Q: The target is a bacterial transcriptional accessory protein: MNEKNQPQPQNLKVEVPNEEGFIKYSNFVIVSHSPEELVIDFARIMPGQEGAKVVSRIVMTPKNAKMFMKALENNIENFEKKFGDIALPDNVGFNTPGGVIQ

The starting antibody Fv, numbered sequentially along each chain, is: VH: QITLKESGPTLVKPTQTLTLTCTVSGFSLTDHSVNWIRQPPGKALEWLGVIYYSGGTDYNAAFMSRLTITKDNSKNQVVLTMNNMDPVDTATYYCARLDFDSDDDPEAYWGQGTLVTVSS VL: DIQMTQSPSSLSASVGDRVTITCKASQDVYDILAWYQQKPGKAPKLLIYDATDRATGVPDRFSGSGYGTDFTFTISSLQPEDIATYFCQQYFDLPLTFGQGTKLEIK

Here is the predicted structure of the unmutated complex.
């Protein structure tokens, strides 16, 4: 985890599993919480199909979820500098029952 | 005991309209979408279109000018109408419920298919 | 439309052999790919969904692998009842599209 304007540890080792089925496509996200946890359901809705299928559920502490939000925001900003602004649809469904779509 | 069954004529003359009925059992058309798919003899399957539980539709652009899919939820029937039939439309026609993303135990339910021959 | 190119078009193998069939998508479909078995005169039967997951009741000898554009279907030890045509289907985007199939025979 990185503080603002501080270098990250150079000796952090990250291992990515190479097993089949590890990588999942997601185009829809449901976020929920309790006082102690946020639950992020990465789901997908495919054309010609109905309903959403959750393909990965991640649980984070509120602090770690907030850090994740900031890391994602920063990465998207860098993406937009390189590839141009991401256009979002009008009326993104923040009040959609059962979840929040980003 | 989920089943789908296609019924309708097996021989159609060129330029005529094909009407096929898919009768479903074991599930409600208000809860699930139904696809129409055909397979010309010895060739790959071709997706024709889908009717959603809501009654909305999507069609393959290659067929959409002559293709209509409708349903009657109370009769458990989905109807394919295809205008201006041509001998190249000879195929086995299937209706199918393709629920890859609707639960933890995805299934594909296909009807037995009906061969439609378009010939003078 | 996303084209699904399947190889080989036909294949002959002995009981007990490992059989491998490939499928290539013309654009990224991620893991949104299914494999079917179709016996003559019958409707297709789902074997694999989400590229790697076996459908309920499908024997362990059937498996799928791959991500993106390149996919592989494997029968680890061919059985006599596995004579059929096998094909892939993408369901990432409409229209749904299918490979032309691989006809598998026992020699």
């Amino acid at each position: 985890m990185n503080e603002k304007n501080q270098p990250q540890p150079q000796n952090l080792k990250v291992e990515v599993p190479n097993e089949e089925g590890f990588i999942k496509y997601s185009n829809f996200v449901i976020v929920s919480h309790s006082p102690e946890e946020l639950v992020i359901d990465f789901a997908r809705i495919m054309p010609g199909q109905e309903g959403a299928k959750v393909v990965s559920r991640i649980v984070m502490t509120p602090k770690n979820a907030k850090m994740f939000m900031k890391a994602l925001e920063n990465n998207i900003e860098n993406f937009e500098k390189k590839f141009g602004d991401i256009a979002l649809p009008d009326n993104v469904g923040f009040n959609t029952p059962g979840g929040v779509i980003q | 005991q989920i089943t789908l069954k296609e019924s309708g004529p097996t021989l159609v003359k060129p330029t005529q309209t094909l009407t096929l009925t898919c009768t479903v059992s074991g599930f409600s058309l208000t809860d699930h979408s139904v696809n129409w798919i055909r397979q010309p003899p010895g060739k790959a399957l071709e997706w024709l279109g889908v009717i959603y539980y809501s009654g909305g539709t999507d069609y393959n652009a290659a067929f959409m000018s002559r293709l209509t899919i409708t349903k009657d939820n109370s009769k458990n029937q989905v109807v394919l109408t295809m205008n201006n039939m041509d001998p190249v439309d000879t195929a086995t026609y299937y209706c199918a419920r393709l629920d890859f993303d609707s639960d933890d135990d995805p299934e594909a339910y296909w009807g037995q298919g009906t061969l439609v021959t378009v010939s003078s | 439309d996303i084209q699904m190119t399947q190889s080989p078009s036909s294949l002959s193998a002995s009981v007990g052999d490992r059989v491998t069939i490939t499928c290539k998508a013309s654009q990224d479909v991620y893991d949104i790919l299914a494999w079917y078995q179709q016996k003559p005169g019958k409707a297709p039967k789902l074997l694999i969904y989400d590229a790697t997951d076996r459908a309920t009741g499908v024997p362990d000898r059937f498996s799928g692998s791959g991500y993106g554009t390149d996919f592989t279907f494997t029968i680890s030890s061919l059985q006599p009842e596995d004579i059929a045509t096998y094909f892939c289907q993408q369901y990432f985007d409409l229209p749904l599209t299918f490979g032309q199939g691989t006809k598998l025979e026992i020699k």

A: Every structure here, and every gain, loss or lack of effect, is estimated by computation rather than measured.

Q: What does VL D31E do?

A: VL D31, in CDR-L1, forms a salt bridge with target R44 and a hydrogen bond to the backbone of target Y25. The change is predicted to boost binding and joins the baseline. Glutamate keeps both interactions and also packs against target K24 and Y25, probably thanks to its extra methylene, although VL T52 loses contact with target G21.

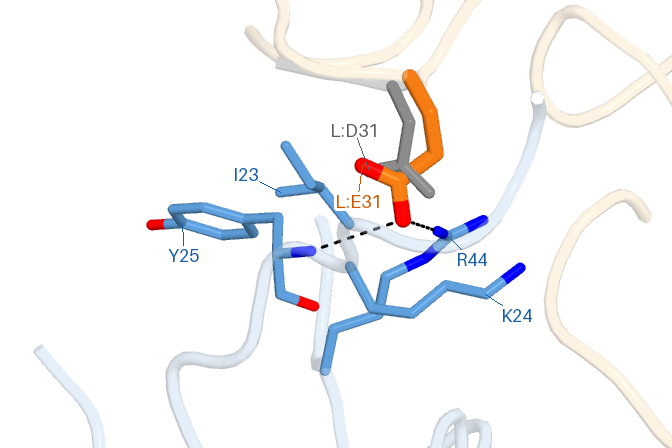
VL D31E near target K24, Y25 and R44, with the old side chain gray, the new one orange and target residues blue. Each close-up shows one of several predicted models, with close polar atoms joined by dashes; the description keeps to bonds found in a majority of the models.

Q: What about VL F92W?

A: This CDR-L3 phenylalanine rests against target Y25 and M46. Tryptophan is predicted to diminish binding, so the baseline stands. It retains only the M46 contact, suggesting that the larger ring fits poorly.

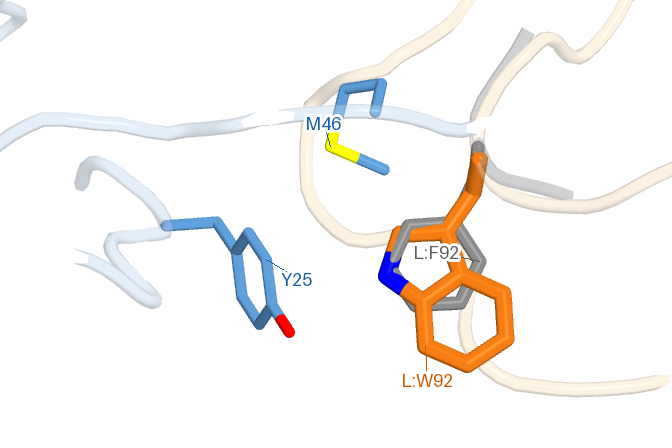
VL F92W beside target Y25 and M46.

Q: And its neighbor, VL D93S?

A: VL D93 only grazes target P47. Predicted binding is about the same, and aspartate stays. Serine is equally peripheral, so the charge seems to matter little.

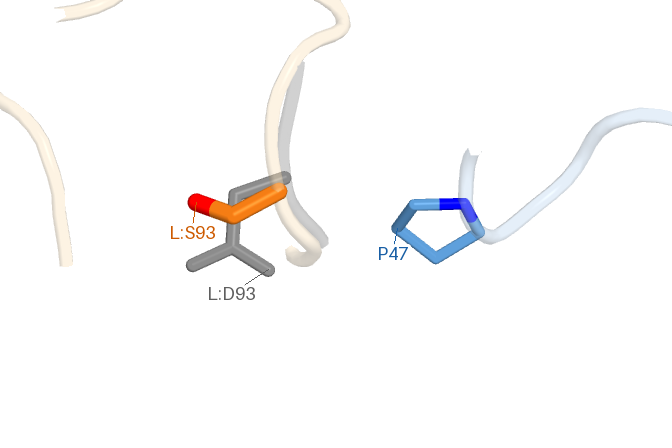
VL D93S near target P47.

Q: How does VH D101E fare?

A: In CDR-H3, D101 forms a salt bridge with target R44, packs against target Q49 and K53, and hydrogen-bonds to Q49 through its own backbone. The change is predicted to be neutral and is not kept. Glutamate makes the same contacts, apparently gaining nothing from its length.

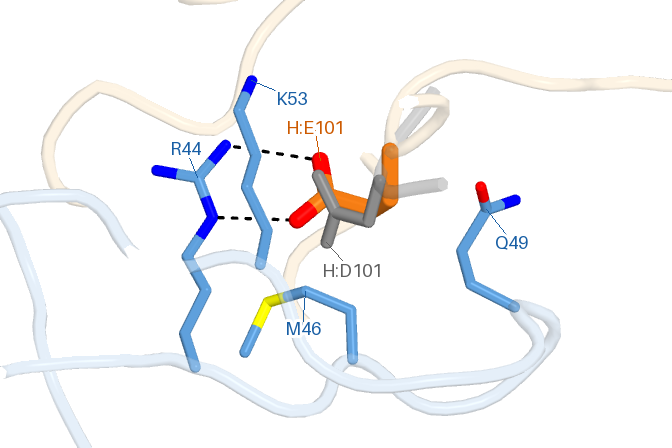
VH D101E with target R44, Q49 and K53.

Q: What happens with VH L98G?

A: The backbone of this CDR-H3 leucine hydrogen-bonds to target Q49. Predicted binding holds steady, and leucine remains. Glycine hardly reaches Q49, and VH D101 loses its hydrogen bond there too, but new contacts between VH H32 and target E50 may compensate.

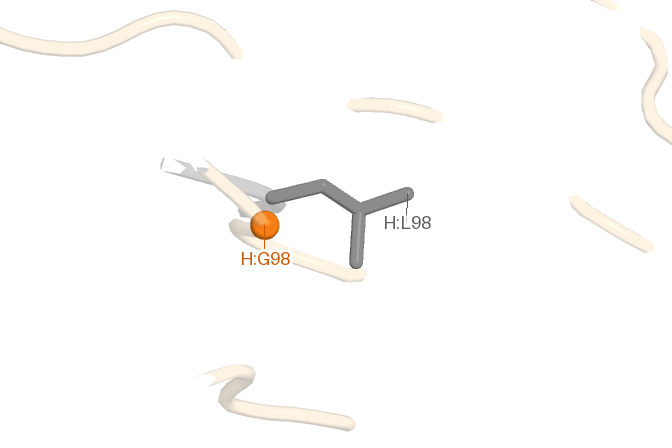
VH L98G, with no target residue close enough to draw.

Q: And VH D101S?

A: This replaces the aspartate that engages target R44, Q49 and K53. Binding is predicted to stay much the same, so the baseline is unchanged. Serine merely brushes target Q49, E50, G51 and K53, which suggests that this salt bridge is dispensable.

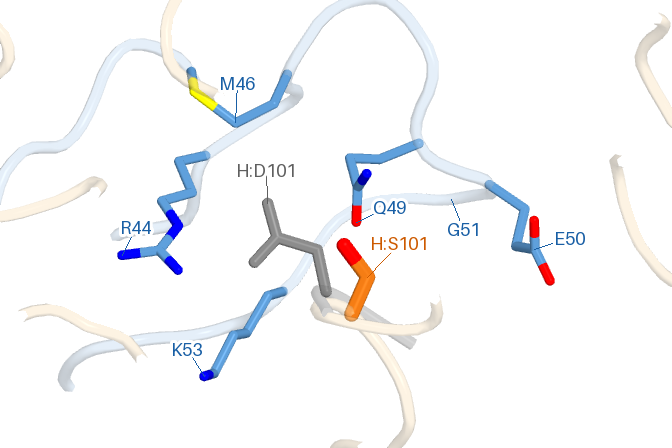
VH D101S amid target R44, Q49, E50, G51 and K53.

Q: What does VL F92I do?

A: Exchanging the ring that lies against target Y25 and M46 for isoleucine is predicted to diminish binding, so phenylalanine stays. Isoleucine touches both residues too, so the contacts alone do not explain the loss. Given the tryptophan result, phenylalanine's particular size and shape may matter.

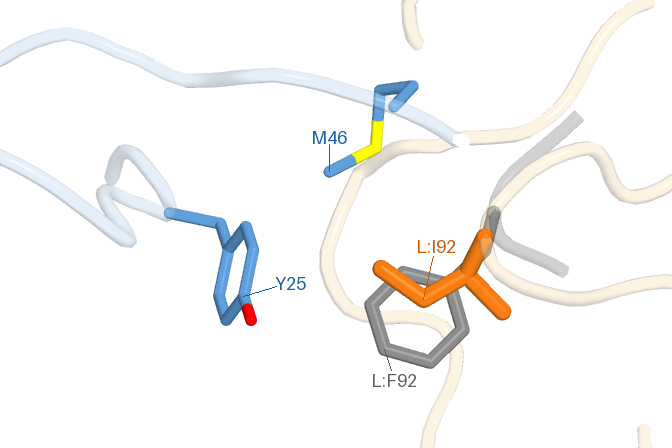
VL F92I beside target Y25 and M46.

Q: How about VH D101N?

A: The starting point is again aspartate, paired with target R44 and touching Q49 and K53. No appreciable shift in binding is predicted, and the variant is set aside. Asparagine keeps the Q49 and K53 contacts and hydrogen-bonds to R44 and to the backbones of target R44 and G51. As with serine, a negative charge appears optional.

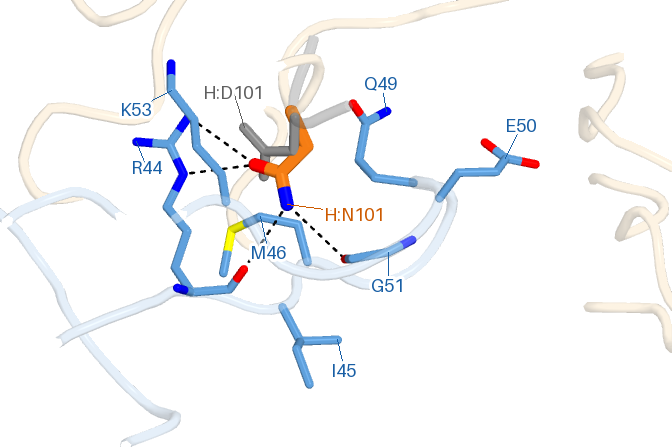
VH D101N with target R44, Q49, G51 and K53.

Q: What is the effect of VL L94R?

A: This CDR-L3 leucine sits against target P47 and G48. The variant is level with the baseline in predicted binding and is not adopted. Arginine keeps only the P47 contact, and VH D101 stops packing against target Q49. New contacts from VH H32 to target E50 and from VH V50 to target G48 may offset that.

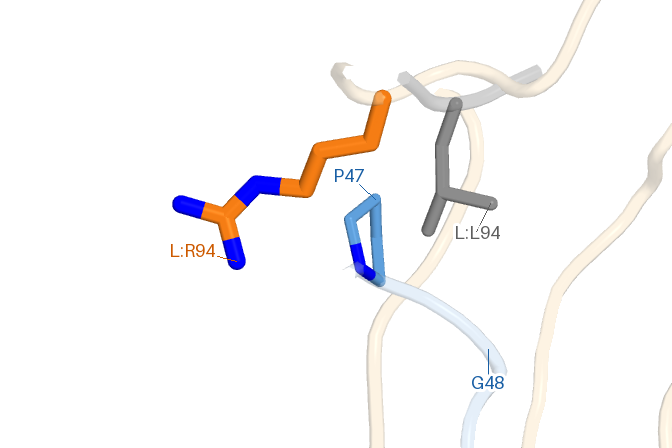
VL L94R near target P47 and G48.

Q: And VL Y91L?

A: VL Y91, also in CDR-L3, makes only glancing contact with target R44 and M46. Leucine is predicted to diminish binding and is dropped. It skims target M46, P47 and Q49, while VH D101 loses its hold on Q49. The tyrosine may therefore help indirectly, by positioning CDR-H3.

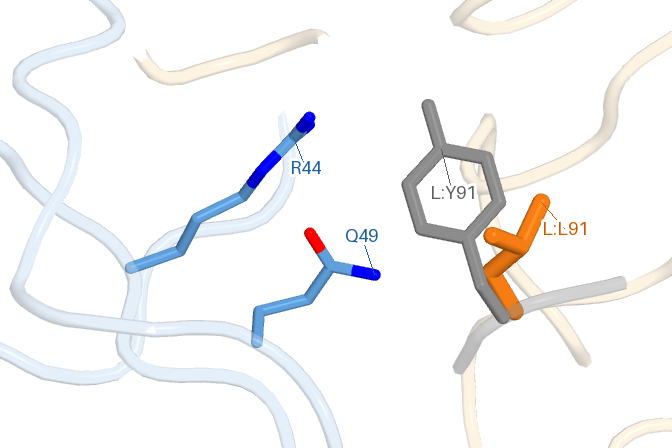
VL Y91L with target R44 and Q49.

Q: What comes of VH S33V?

A: This CDR-H1 serine hydrogen-bonds to target E50. Valine is predicted to boost binding, and the baseline now carries VL D31E + VH S33V. Packing against E50 replaces the hydrogen bond. Covering the glutamate's nonpolar stem may be worth more than a bond for which water competes.

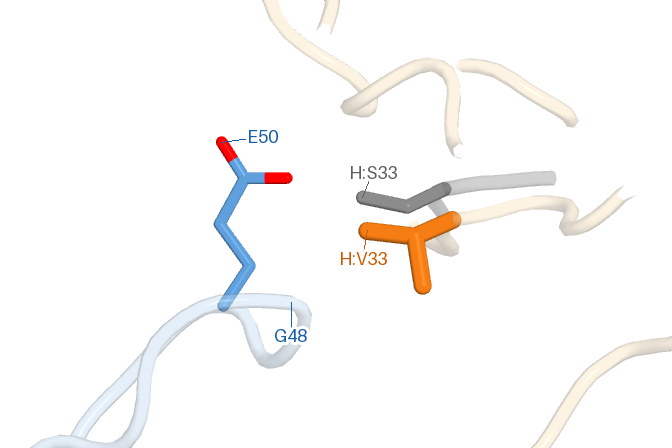
VH S33V near target G48 and E50.

Q: What about VH D103W?

A: VH D103, in CDR-H3, scarcely reaches target A52. Aspartate stays, because the change is predicted to diminish binding. Tryptophan finds no lasting contact with the target. The contacts offer little explanation, though leaving a large nonpolar ring without a partner may be costly.

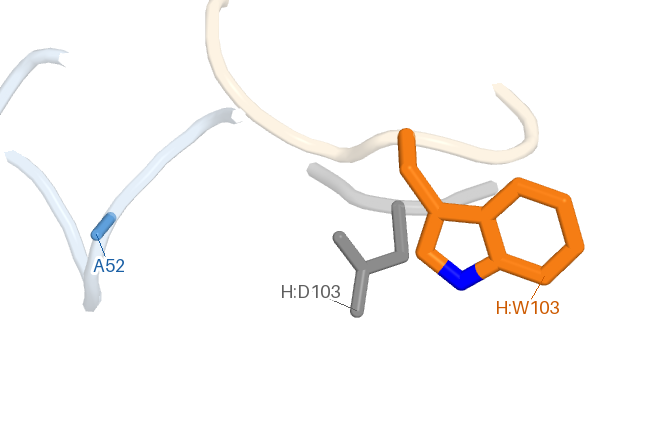
VH D103W near target A52.

Q: How does VL I32D fare?

A: This CDR-L1 isoleucine nestles against target Y25, R44 and M46. Aspartate is predicted to diminish binding sharply and is rejected. The variant cannot be placed reliably on the target, so its contacts are unknown. Plausibly, burying a charge against tyrosine and methionine costs more than the nearby arginine can repay.

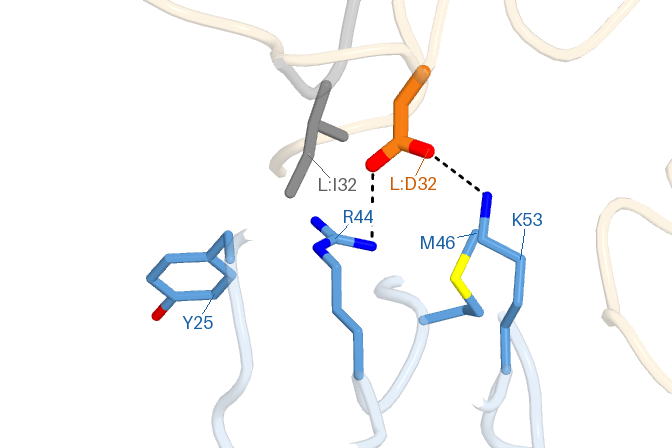
VL I32D with target Y25, R44 and M46.

Q: And VL L94Y?

A: Leucine here contacts target P47 and G48. The switch is predicted to diminish binding, so the baseline holds. Tyrosine keeps P47 and hydrogen-bonds to the G48 backbone, but VH Y52 loses its own bond to that backbone and VL I32 loses target Y25. Since flexible arginine is tolerated, the rigid ring may be what disturbs these contacts.

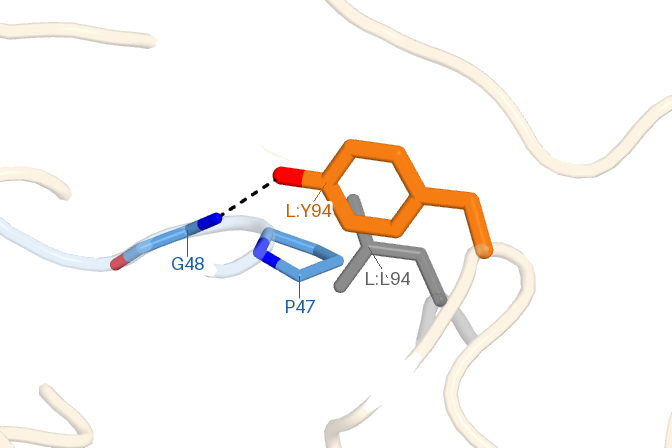
VL L94Y beside target P47 and G48.

Q: What does VH D101F do?

A: In the current baseline, the aspartate pairs with target R44, bonds through its backbone to target Q49 and leans on target K53. Phenylalanine is predicted to diminish binding and is not kept. It packs against Q49 and K53 but makes neither polar interaction. Serine loses those without penalty, so nonpolar bulk is the likelier problem.

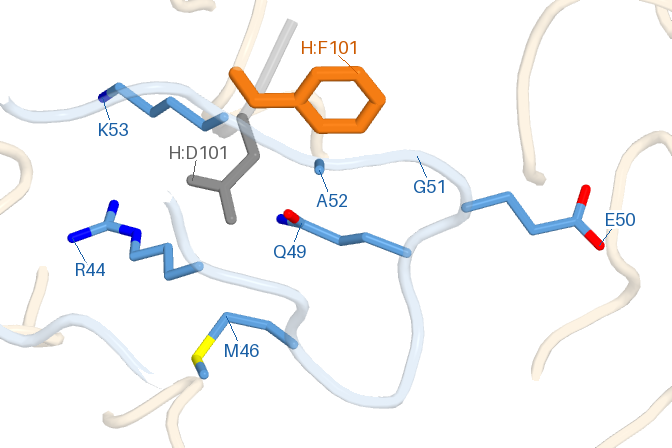
VH D101F amid target R44, Q49 and K53.

Q: What happens with VH V50E?

A: This CDR-H2 valine lies just within reach of target G48. The change is predicted to diminish binding greatly, and valine remains. Glutamate hydrogen-bonds to the G48 backbone, while VH Y52 loses both its hydrogen bond and its packing there. Displacing that tyrosine with a charged group probably outweighs the new bond.

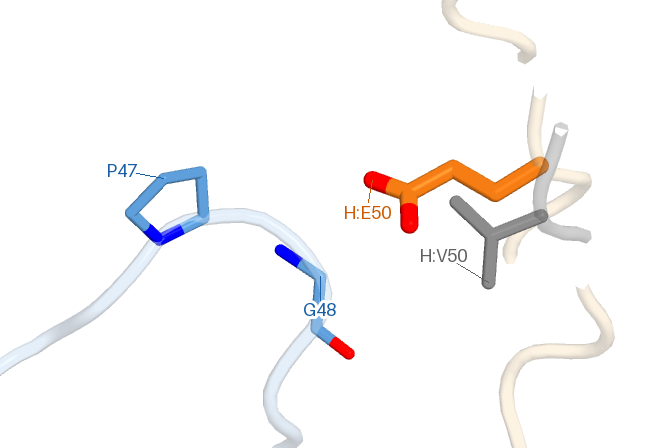
VH V50E near target P47 and G48.

Q: And VH Y53S?

A: This CDR-H2 tyrosine packs against target E50 and hydrogen-bonds to it through its own backbone. Serine is predicted to boost binding and enters the baseline. Its side chain hydrogen-bonds to E50, suggesting that a small polar group suits this spot beside the carboxylate better than a bulky ring.

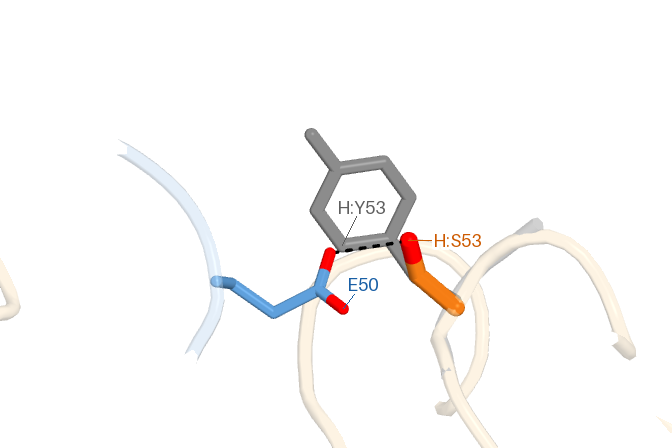
VH Y53S beside target E50.

Q: Which design is best overall?

A: VL D31E + VH S33V + VH Y53S is predicted to boost binding greatly over the start, with moderate confidence in the modelled interface. Its sequence is: VH: QITLKESGPTLVKPTQTLTLTCTVSGFSLTDHVVNWIRQPPGKALEWLGVIYSSGGTDYNAAFMSRLTITKDNSKNQVVLTMNNMDPVDTATYYCARLDFDSDDDPEAYWGQGTLVTVSS VL: DIQMTQSPSSLSASVGDRVTITCKASQDVYEILAWYQQKPGKAPKLLIYDATDRATGVPDRFSGSGYGTDFTFTISSLQPEDIATYFCQQYFDLPLTFGQGTKLEIK

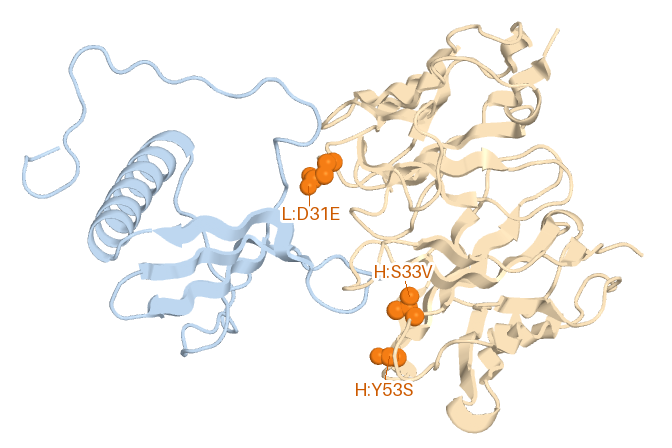
The whole final complex, with the target pale blue, the binder pale orange and the side chains that differ from the start as orange spheres.

Q: What does this target want from a binder?

A: Around target Y25, R44 and M46, the predictions favor well-fitted nonpolar side chains bordered by acids. VL Y30, I32 and F92 supply the packing, VL E31 pairs with target R44, and VL D50 pairs with target R44 and K53. VL T52 and framework residues S65, G66 and Y67 extend the interface to target E20 and I23, though no variant tests them.

Along the target loop from P47 to E50, they favor keeping VH Y52 on target G48 and placing small residues around target E50: valine at VH 33 for packing and serine at VH 53 for a hydrogen bond. CDR-H3 holds target Q49 largely through backbone bonds. VH 101 accepts polar residues, acidic or neutral, and VL 94 accepts leucine or arginine.

The predictions weigh most heavily against acids at VL 32 and VH 50. They also disfavor aromatic bulk at VL 94, VH 101 and VH 103, leucine in place of VL Y91, and tryptophan or isoleucine in place of VL F92.